Binder variants against the urease accessory protein UreE

A phenylalanine on a strand stands out in this site on UreE from Thermosynechococcus vestitus, with a valine, prolines and several polar side chains nearby. The binder is a helical miniprotein of 64 residues.

Target sequence: MFTLTQLCPTPLENARQLHLSLTAEERCRRRLHCHSDEGESLYLKLPRGITLQPGDRLRDEDATVIVTVHAKPEPTLKVMASTPLDLLRAAYHLGNRHVPLEIHTDYLRLGADSVVQTMLEQRGLTVTFEVAPFCPERGAYHAH

Starting binder: VEIELTPRQRRQLDRAIAKIERGEMTALEAFNRIYEEAGDDVEFLRYGAQQFNEFRRRQREAQQ

Folding the sequences together gives this model.
């Protein structure tokens, strides 16, 4: 089992290269028991304030392994509206509820949550189920 | 989109749809459960999502 303690901005030529697919929620965890895509047992032990992004690399303390992070396909809701204004209003209301979401020109994406699904459909929005990578908007003002 | 389902995958999906039809589970609950049970078979998970979306669409149309 490898314990991953830090981001690794520098290539390590002699380190073993592994890949780790994580959901959006898992990418926010400081401590996580997981398995690499190759089947290796991993433990994440990260400093506070880190939210992993797809493409980030992690290393162990001894620099024996490099782990590249990917967004794991997961259950999501894809949200569409009949007008662009209705979509903008939906994003505003979801933001007020602190719902993590992706914002696209003609749709929103969010986690598969039954309360939020019901709310959106009651407002006349079209909600479909989709298995996809989920990369929610970061708090842009405070994003690093 | 057509995929070849294993017998286990077919039973899982058929069981889930039957539960939705009987009102024992919502389509969203079934969607989340299949993800929890099927692991990494992304093609099967996408197919399941498709089936649940179609079921929901038909139900909305029948209620009009």
């Amino acid at each position: 089992m490898f314990t991953l303690t830090q981001l690794c901005p520098t290539p390590l030529e002699n380190a073993r290269q592994l890949h780790l697919s994580l959901t959006a929620e898992e990418r926010c965890r400081r401590r996580l028991h997981c398995h690499s895509d190759e089947g290796e047992s991993l433990y994440l032990k990260l400093p506070r304030g880190i939210t992993l992004q797809p493409g980030d690399r992690l290393r162990d303390e001894d620099a024996t392994v490099i782990v590249t992070v990917h967004a794991k396909p997961e259950p999501t809701l894809k949200v569409m509206a009949s007008t662009p204004l209705d979509l903008l209003r939906a994003a505003y209301h979801l933001g007020n509820r602190h719902v993590p979401l992706e914002i696209h020109t003609d749709y929103l994406r969010l986690g598969a949550d039954s309360v939020v699904q019901t709310m959106l459909e009651q407002r006349g929005l079209t909600v479909t189920f989709e298995v996809a990578p989920f990369c929610p908007e970061r708090g842009a003002y405070h994003a690093h | 989109v057509e995929i070849e389902l294993t017998p286990r995958q077919r039973r899982q999906l058929d069981r889930a749809i039957a539960k939705i039809e009987r009102g024992e589970m919502t389509a969203l609950e079934a969607f989340n459960r299949i993800y929890e049970e099927a692991g990494d078979d992304v093609e099967f998970l996408r197919y399941g999502a498709q089936q649940f979306n179609e079921f929901r669409r038909r139900q909305r149309e029948a209620q009009q």

Every structure and effect on binding here is a computed estimate, and nothing has been measured. Each variant is made from the parent, the best design so far. Residues numbered up to 64 are the binder's, and higher numbers, including that phenylalanine, F129, are the target's.

What does F31→R/Y35→L/R46→W/R60→H do? On helix 2, F31 lies against P75, A112 and F129 through V131, while Y35 touches E74 and P75 and hydrogen-bonds to the P73 backbone. On helix 3, R46 bonds to the V131 backbone and R60 has no lasting contact. The variant ranks far worse, with no reliable placement on the target. Putting a charge into a largely nonpolar patch is a plausible cause, though the mutations cannot be separated.

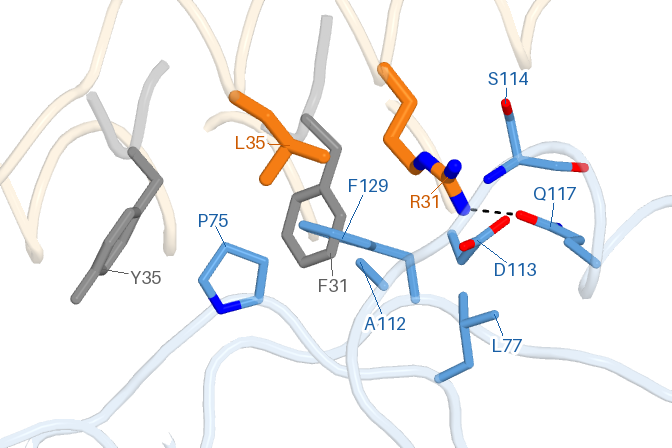
F31→R and Y35→L near target P75, A112 and F129, with old side chains gray, new ones orange and target residues blue. The close-ups each come from a single predicted structure, whose polar contacts are dashed; the text follows the consensus of the predictions, so the two can differ.

How does E21→D/A27→P/R46→Q/F55→W fare? A27, on helix 2, touches F129, and R46 rests on V131 while bonding to its backbone. E21 and F55 lie off the interface. This set is predicted to boost binding and becomes the parent. P27 and Q46 keep the old contacts, and D21 and W55 add none, so the contacts do not explain the gain.

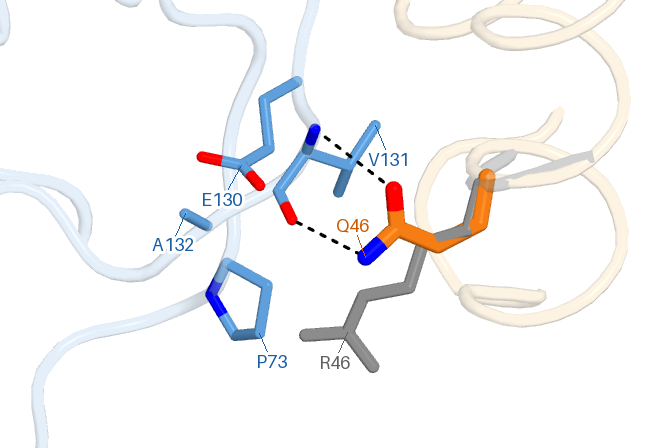
R46→Q beside target P73, E130 and V131.

What comes of L28→M/N32→L? Both are on helix 2, where L28 meets A112, D113, S114, Q117 and F129, and N32 hydrogen-bonds to the A112 backbone. The variant scores slightly above the parent and replaces it. M28 keeps the leucine's contacts and also reaches L77, while L32 trades the hydrogen bond for contact with P75. The added nonpolar packing may just outweigh the lost bond.

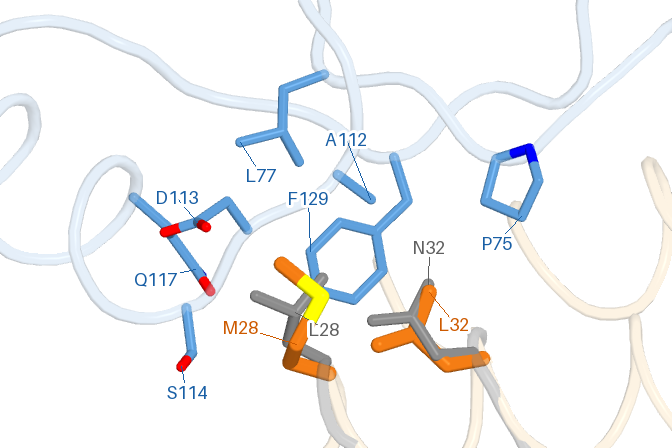
L28→M and N32→L with target P75, L77, A112 and F129.

What about M28→L/G48→A? M28 spans L77, A112 through S114, Q117 and F129, whereas G48, on helix 3, does not engage the target. The result is a poorer predicted binder. L28 retains only D113, S114 and F129, A48 adds no contact, and F31 slips off A112 and E130. The branched leucine may fit less well, or the new methyl group may shift the helices.

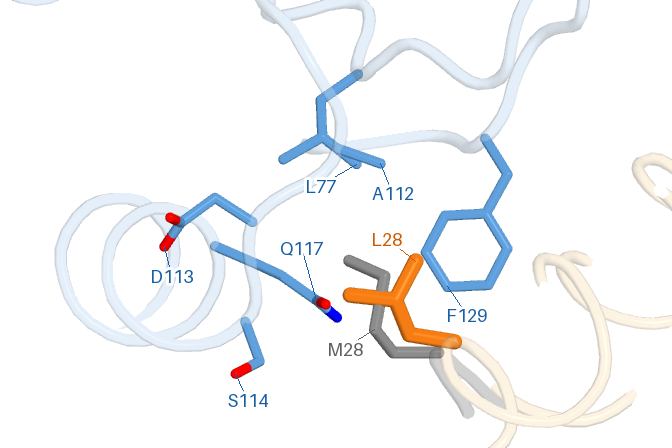
M28→L among target L77, D113, S114 and F129.

And P27→A/M28→L? P27 leans on F129, next to where M28 reaches toward L77 and A112. This variant ranks about level with the parent, which stays. A27 still meets F129, L28 lets go of L77 and A112, and F31 also leaves A112. Those contacts seem dispensable here, suggesting that G48→A had a part in the previous decline.

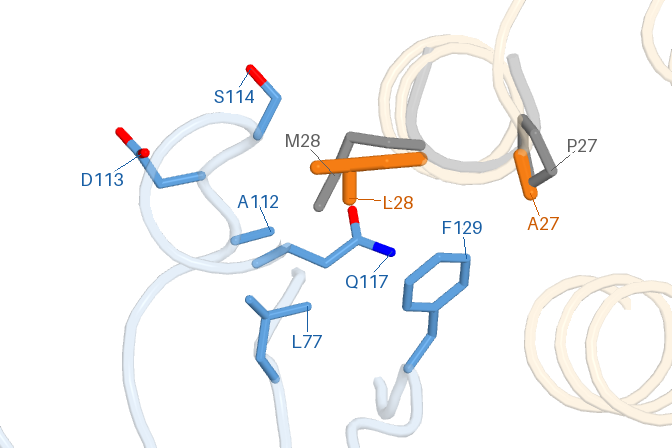
P27→A and M28→L near target L77, A112 and F129.

What happens with F31→V/V42→Y? The F31 ring sits among P75, A112 and F129 through V131, and V42, on helix 3, touches P73. The pair is predicted to diminish binding greatly. Y42 still touches P73, but V31 has no stable target contact. M28 loses L77 and Q117, and A49 loses F129. New contacts elsewhere, including a salt bridge from R60 to E121, do not compensate. Valine is probably too short to fill the ring's place.

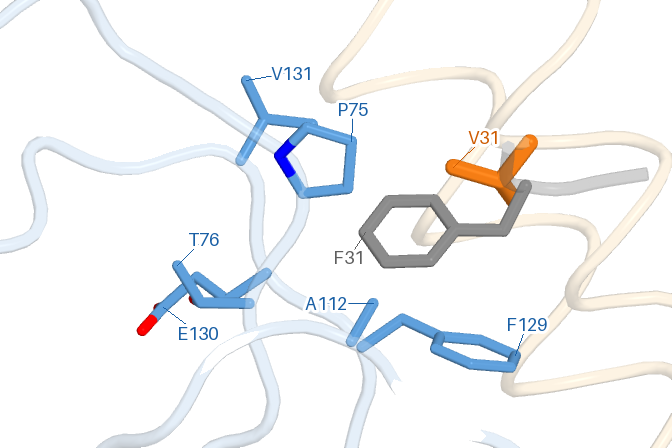
F31→V facing target P75, F129 and V131.

How does F31→Y/Y35→T/N53→V/R56→V compare? F31 and Y35 both cover P75. On helix 3, N53 touches T128 and F129 and bonds to the F129 backbone, while R56 lies on F129, bonds to the V127 backbone and forms a salt bridge with E121. The variant scores far below the parent, and its bound position is uncertain. Valine side chains cannot make those polar links, and threonine lacks tyrosine's reach, so several losses may add up.

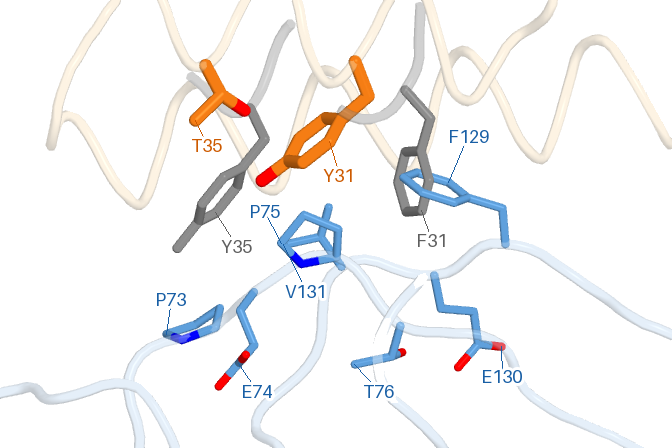
F31→Y and Y35→T with target P73, P75, F129 and V131.

What is the effect of E37→L/R56→A? E37, on helix 2, has no regular partner on the target, while R56 engages E121, V127 and F129. Predicted binding is essentially unchanged, and the parent is kept. Neither new side chain holds on to the target. The arginine's links appear expendable in this setting, perhaps because exposed polar groups interact nearly as well with water.

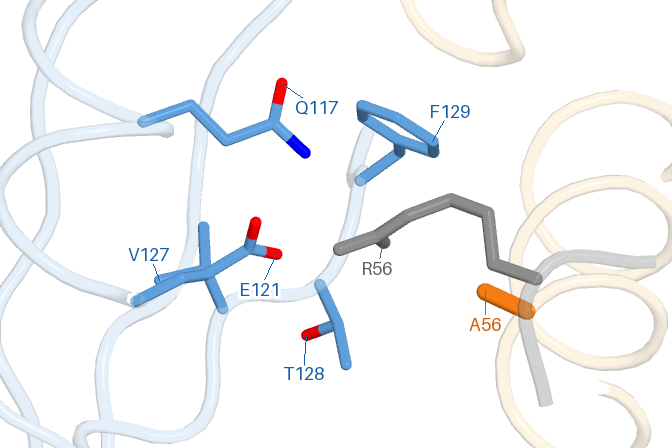
R56→A opposite target E121, V127 and F129.

Where does M28→I/Q46→H rank? M28 occupies its niche between L77, the A112 loop and F129, and Q46 bonds to the V131 backbone. The variant comes out about even and is not carried forward. I28 keeps all the methionine's partners but L77, and H46 rests on V131 without the bond. V42 also leaves P73, and N53 leaves T128. Both mutated positions seem to tolerate another side chain that can pack there.

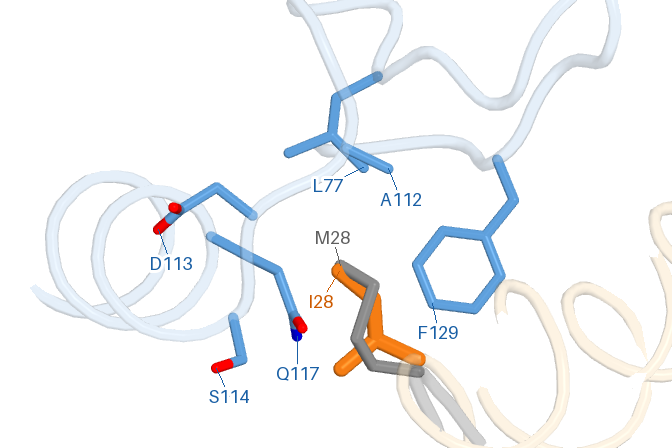
M28→I among target L77, A112, Q117 and F129.

What follows from P27→L/V42→M/F52→V/R56→G? P27, F52 and R56 all border F129, with R56 also linking to E121 and V127, and V42 touches P73. This variant ranks worse. L27, M42 and V52 keep their partners, but G56 has none, F31 loses A112 and A49 loses F129, although Y35 gains V131. Thinner packing around F129, or a helix loosened by glycine, could be responsible.

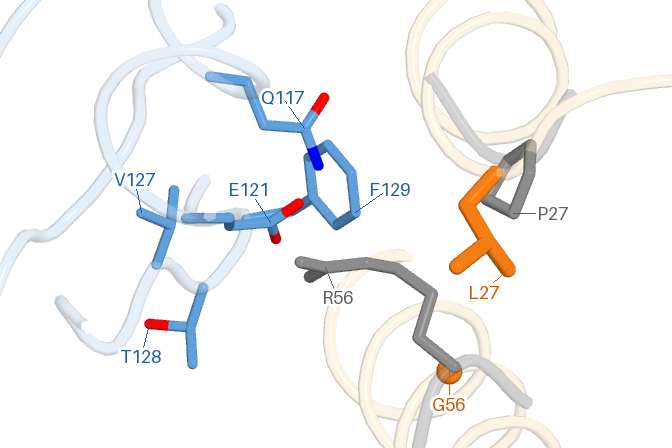
R56→G and P27→L around target E121, V127 and F129.

How about M28→N/Y35→V? M28 offers a nonpolar surface to L77 and F129, and Y35 runs along P73 through P75. The variant is a far poorer predicted binder, with no trustworthy bound arrangement. A short polar asparagine probably suits the niche badly, and valine cannot supply the tyrosine's hydrogen bond, but either mutation could dominate.

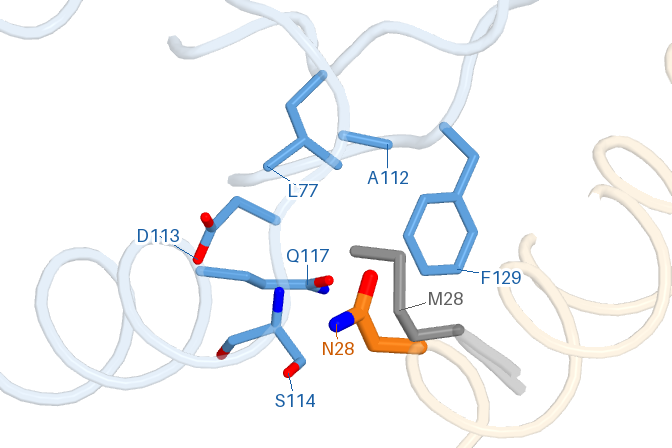
M28→N near target L77, A112 and F129.

What does M28→L/R56→A bring? M28 and R56 meet F129 from different helices, the former also reaching L77 and the A112 loop, the latter E121 and V127. The combination scores far below the parent. L28 loses A112 and D113, and A56 is out of contact. F31 also loses A112 and E130, and Y35 its bond to P73. Each mutation appeared earlier in a variant that held level, so the two positions may back each other up in seating the binder.

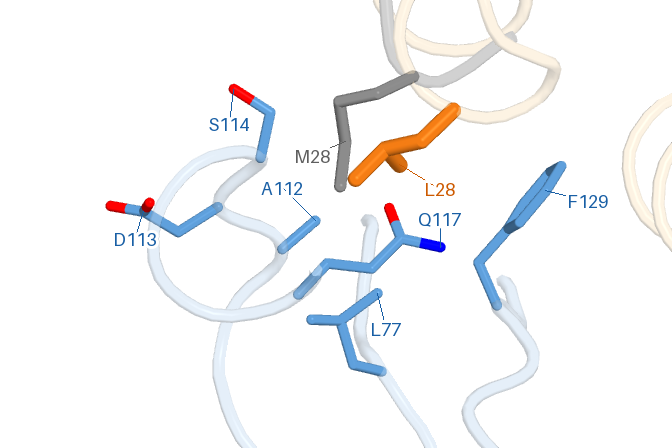
M28→L with target A112, D113, Q117 and F129.

How does I20→L/L45→A turn out? I20, on helix 1, is off the interface, and L45, on helix 3, presses against V131. The variant is a better predicted binder and becomes the parent. A45 still touches V131, and Y35 now reaches it too, while F31 gives up A112. The smaller side chain may let the tyrosine settle closer, though L20 could contribute through the binder's own fold.

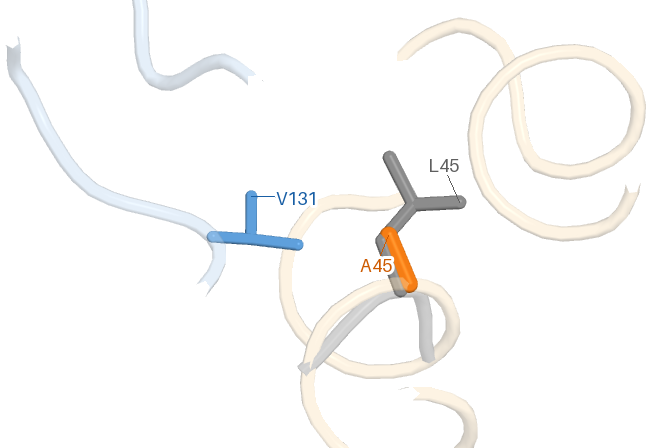
L45→A beside target V131.

What results from F31→W/Y35→K/Q46→L/A49→W? F31 contacts P75 and F129 through V131, Y35 spans P73 through P75 and V131, Q46 bonds to the V131 backbone, and A49 sits against F129. The set is predicted to diminish binding sharply, and no dependable complex emerges. The tryptophans may overcrowd F129 while lysine removes an aromatic surface, but no single cause can be assigned.

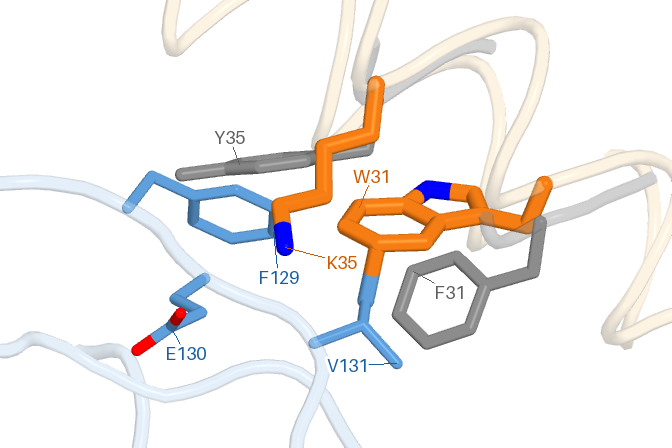
F31→W and Y35→K near target F129, E130 and V131, with the old binder laid onto the new pose.

The best design overall carries I20→L/E21→D/A27→P/L28→M/N32→L/L45→A/R46→Q/F55→W. It ranks far better than the start, and its interface is predicted with confidence.

Final binder: VEIELTPRQRRQLDRAIAKLDRGEMTPMEAFLRIYEEAGDDVEFAQYGAQQFNEWRRRQREAQQ

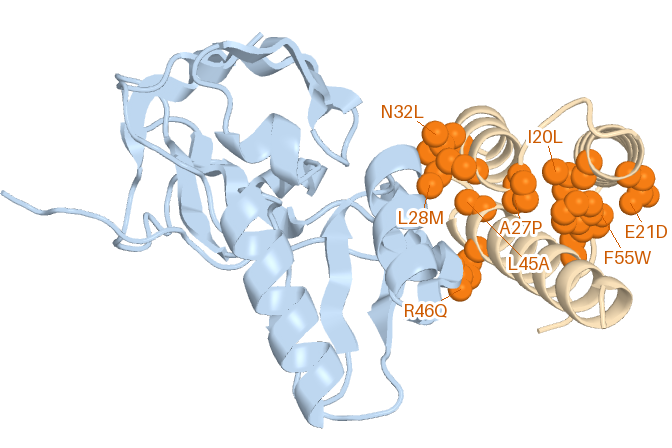
The whole final complex, with the target pale blue, the binder pale orange and side chains that differ from the start as orange spheres.

So what does this target want from a binder? The predictions favor nonpolar cover over target F129, V131 and P75, centered on binder F31 and Y35, with the tyrosine also bonding to the P73 backbone. Every variant replacing either ring ranks far worse, although always with other mutations present. Position 28 suits a sizable hydrophobic residue, with methionine reaching most widely and leucine or isoleucine acceptable in some settings. P27, A49 and F52 complete the surround of F129, and a small residue at 45 appears to suit V131.

Polar side chains at 46, 53 and 56 bond to the target strand's backbone, though the bonds from 46 and 56 can each be lost at little predicted cost. The predictions argue against changing M28 and R56 together, and against combinations that shrink or charge the aromatic pair, make position 28 polar, or crowd F129 with bulky rings.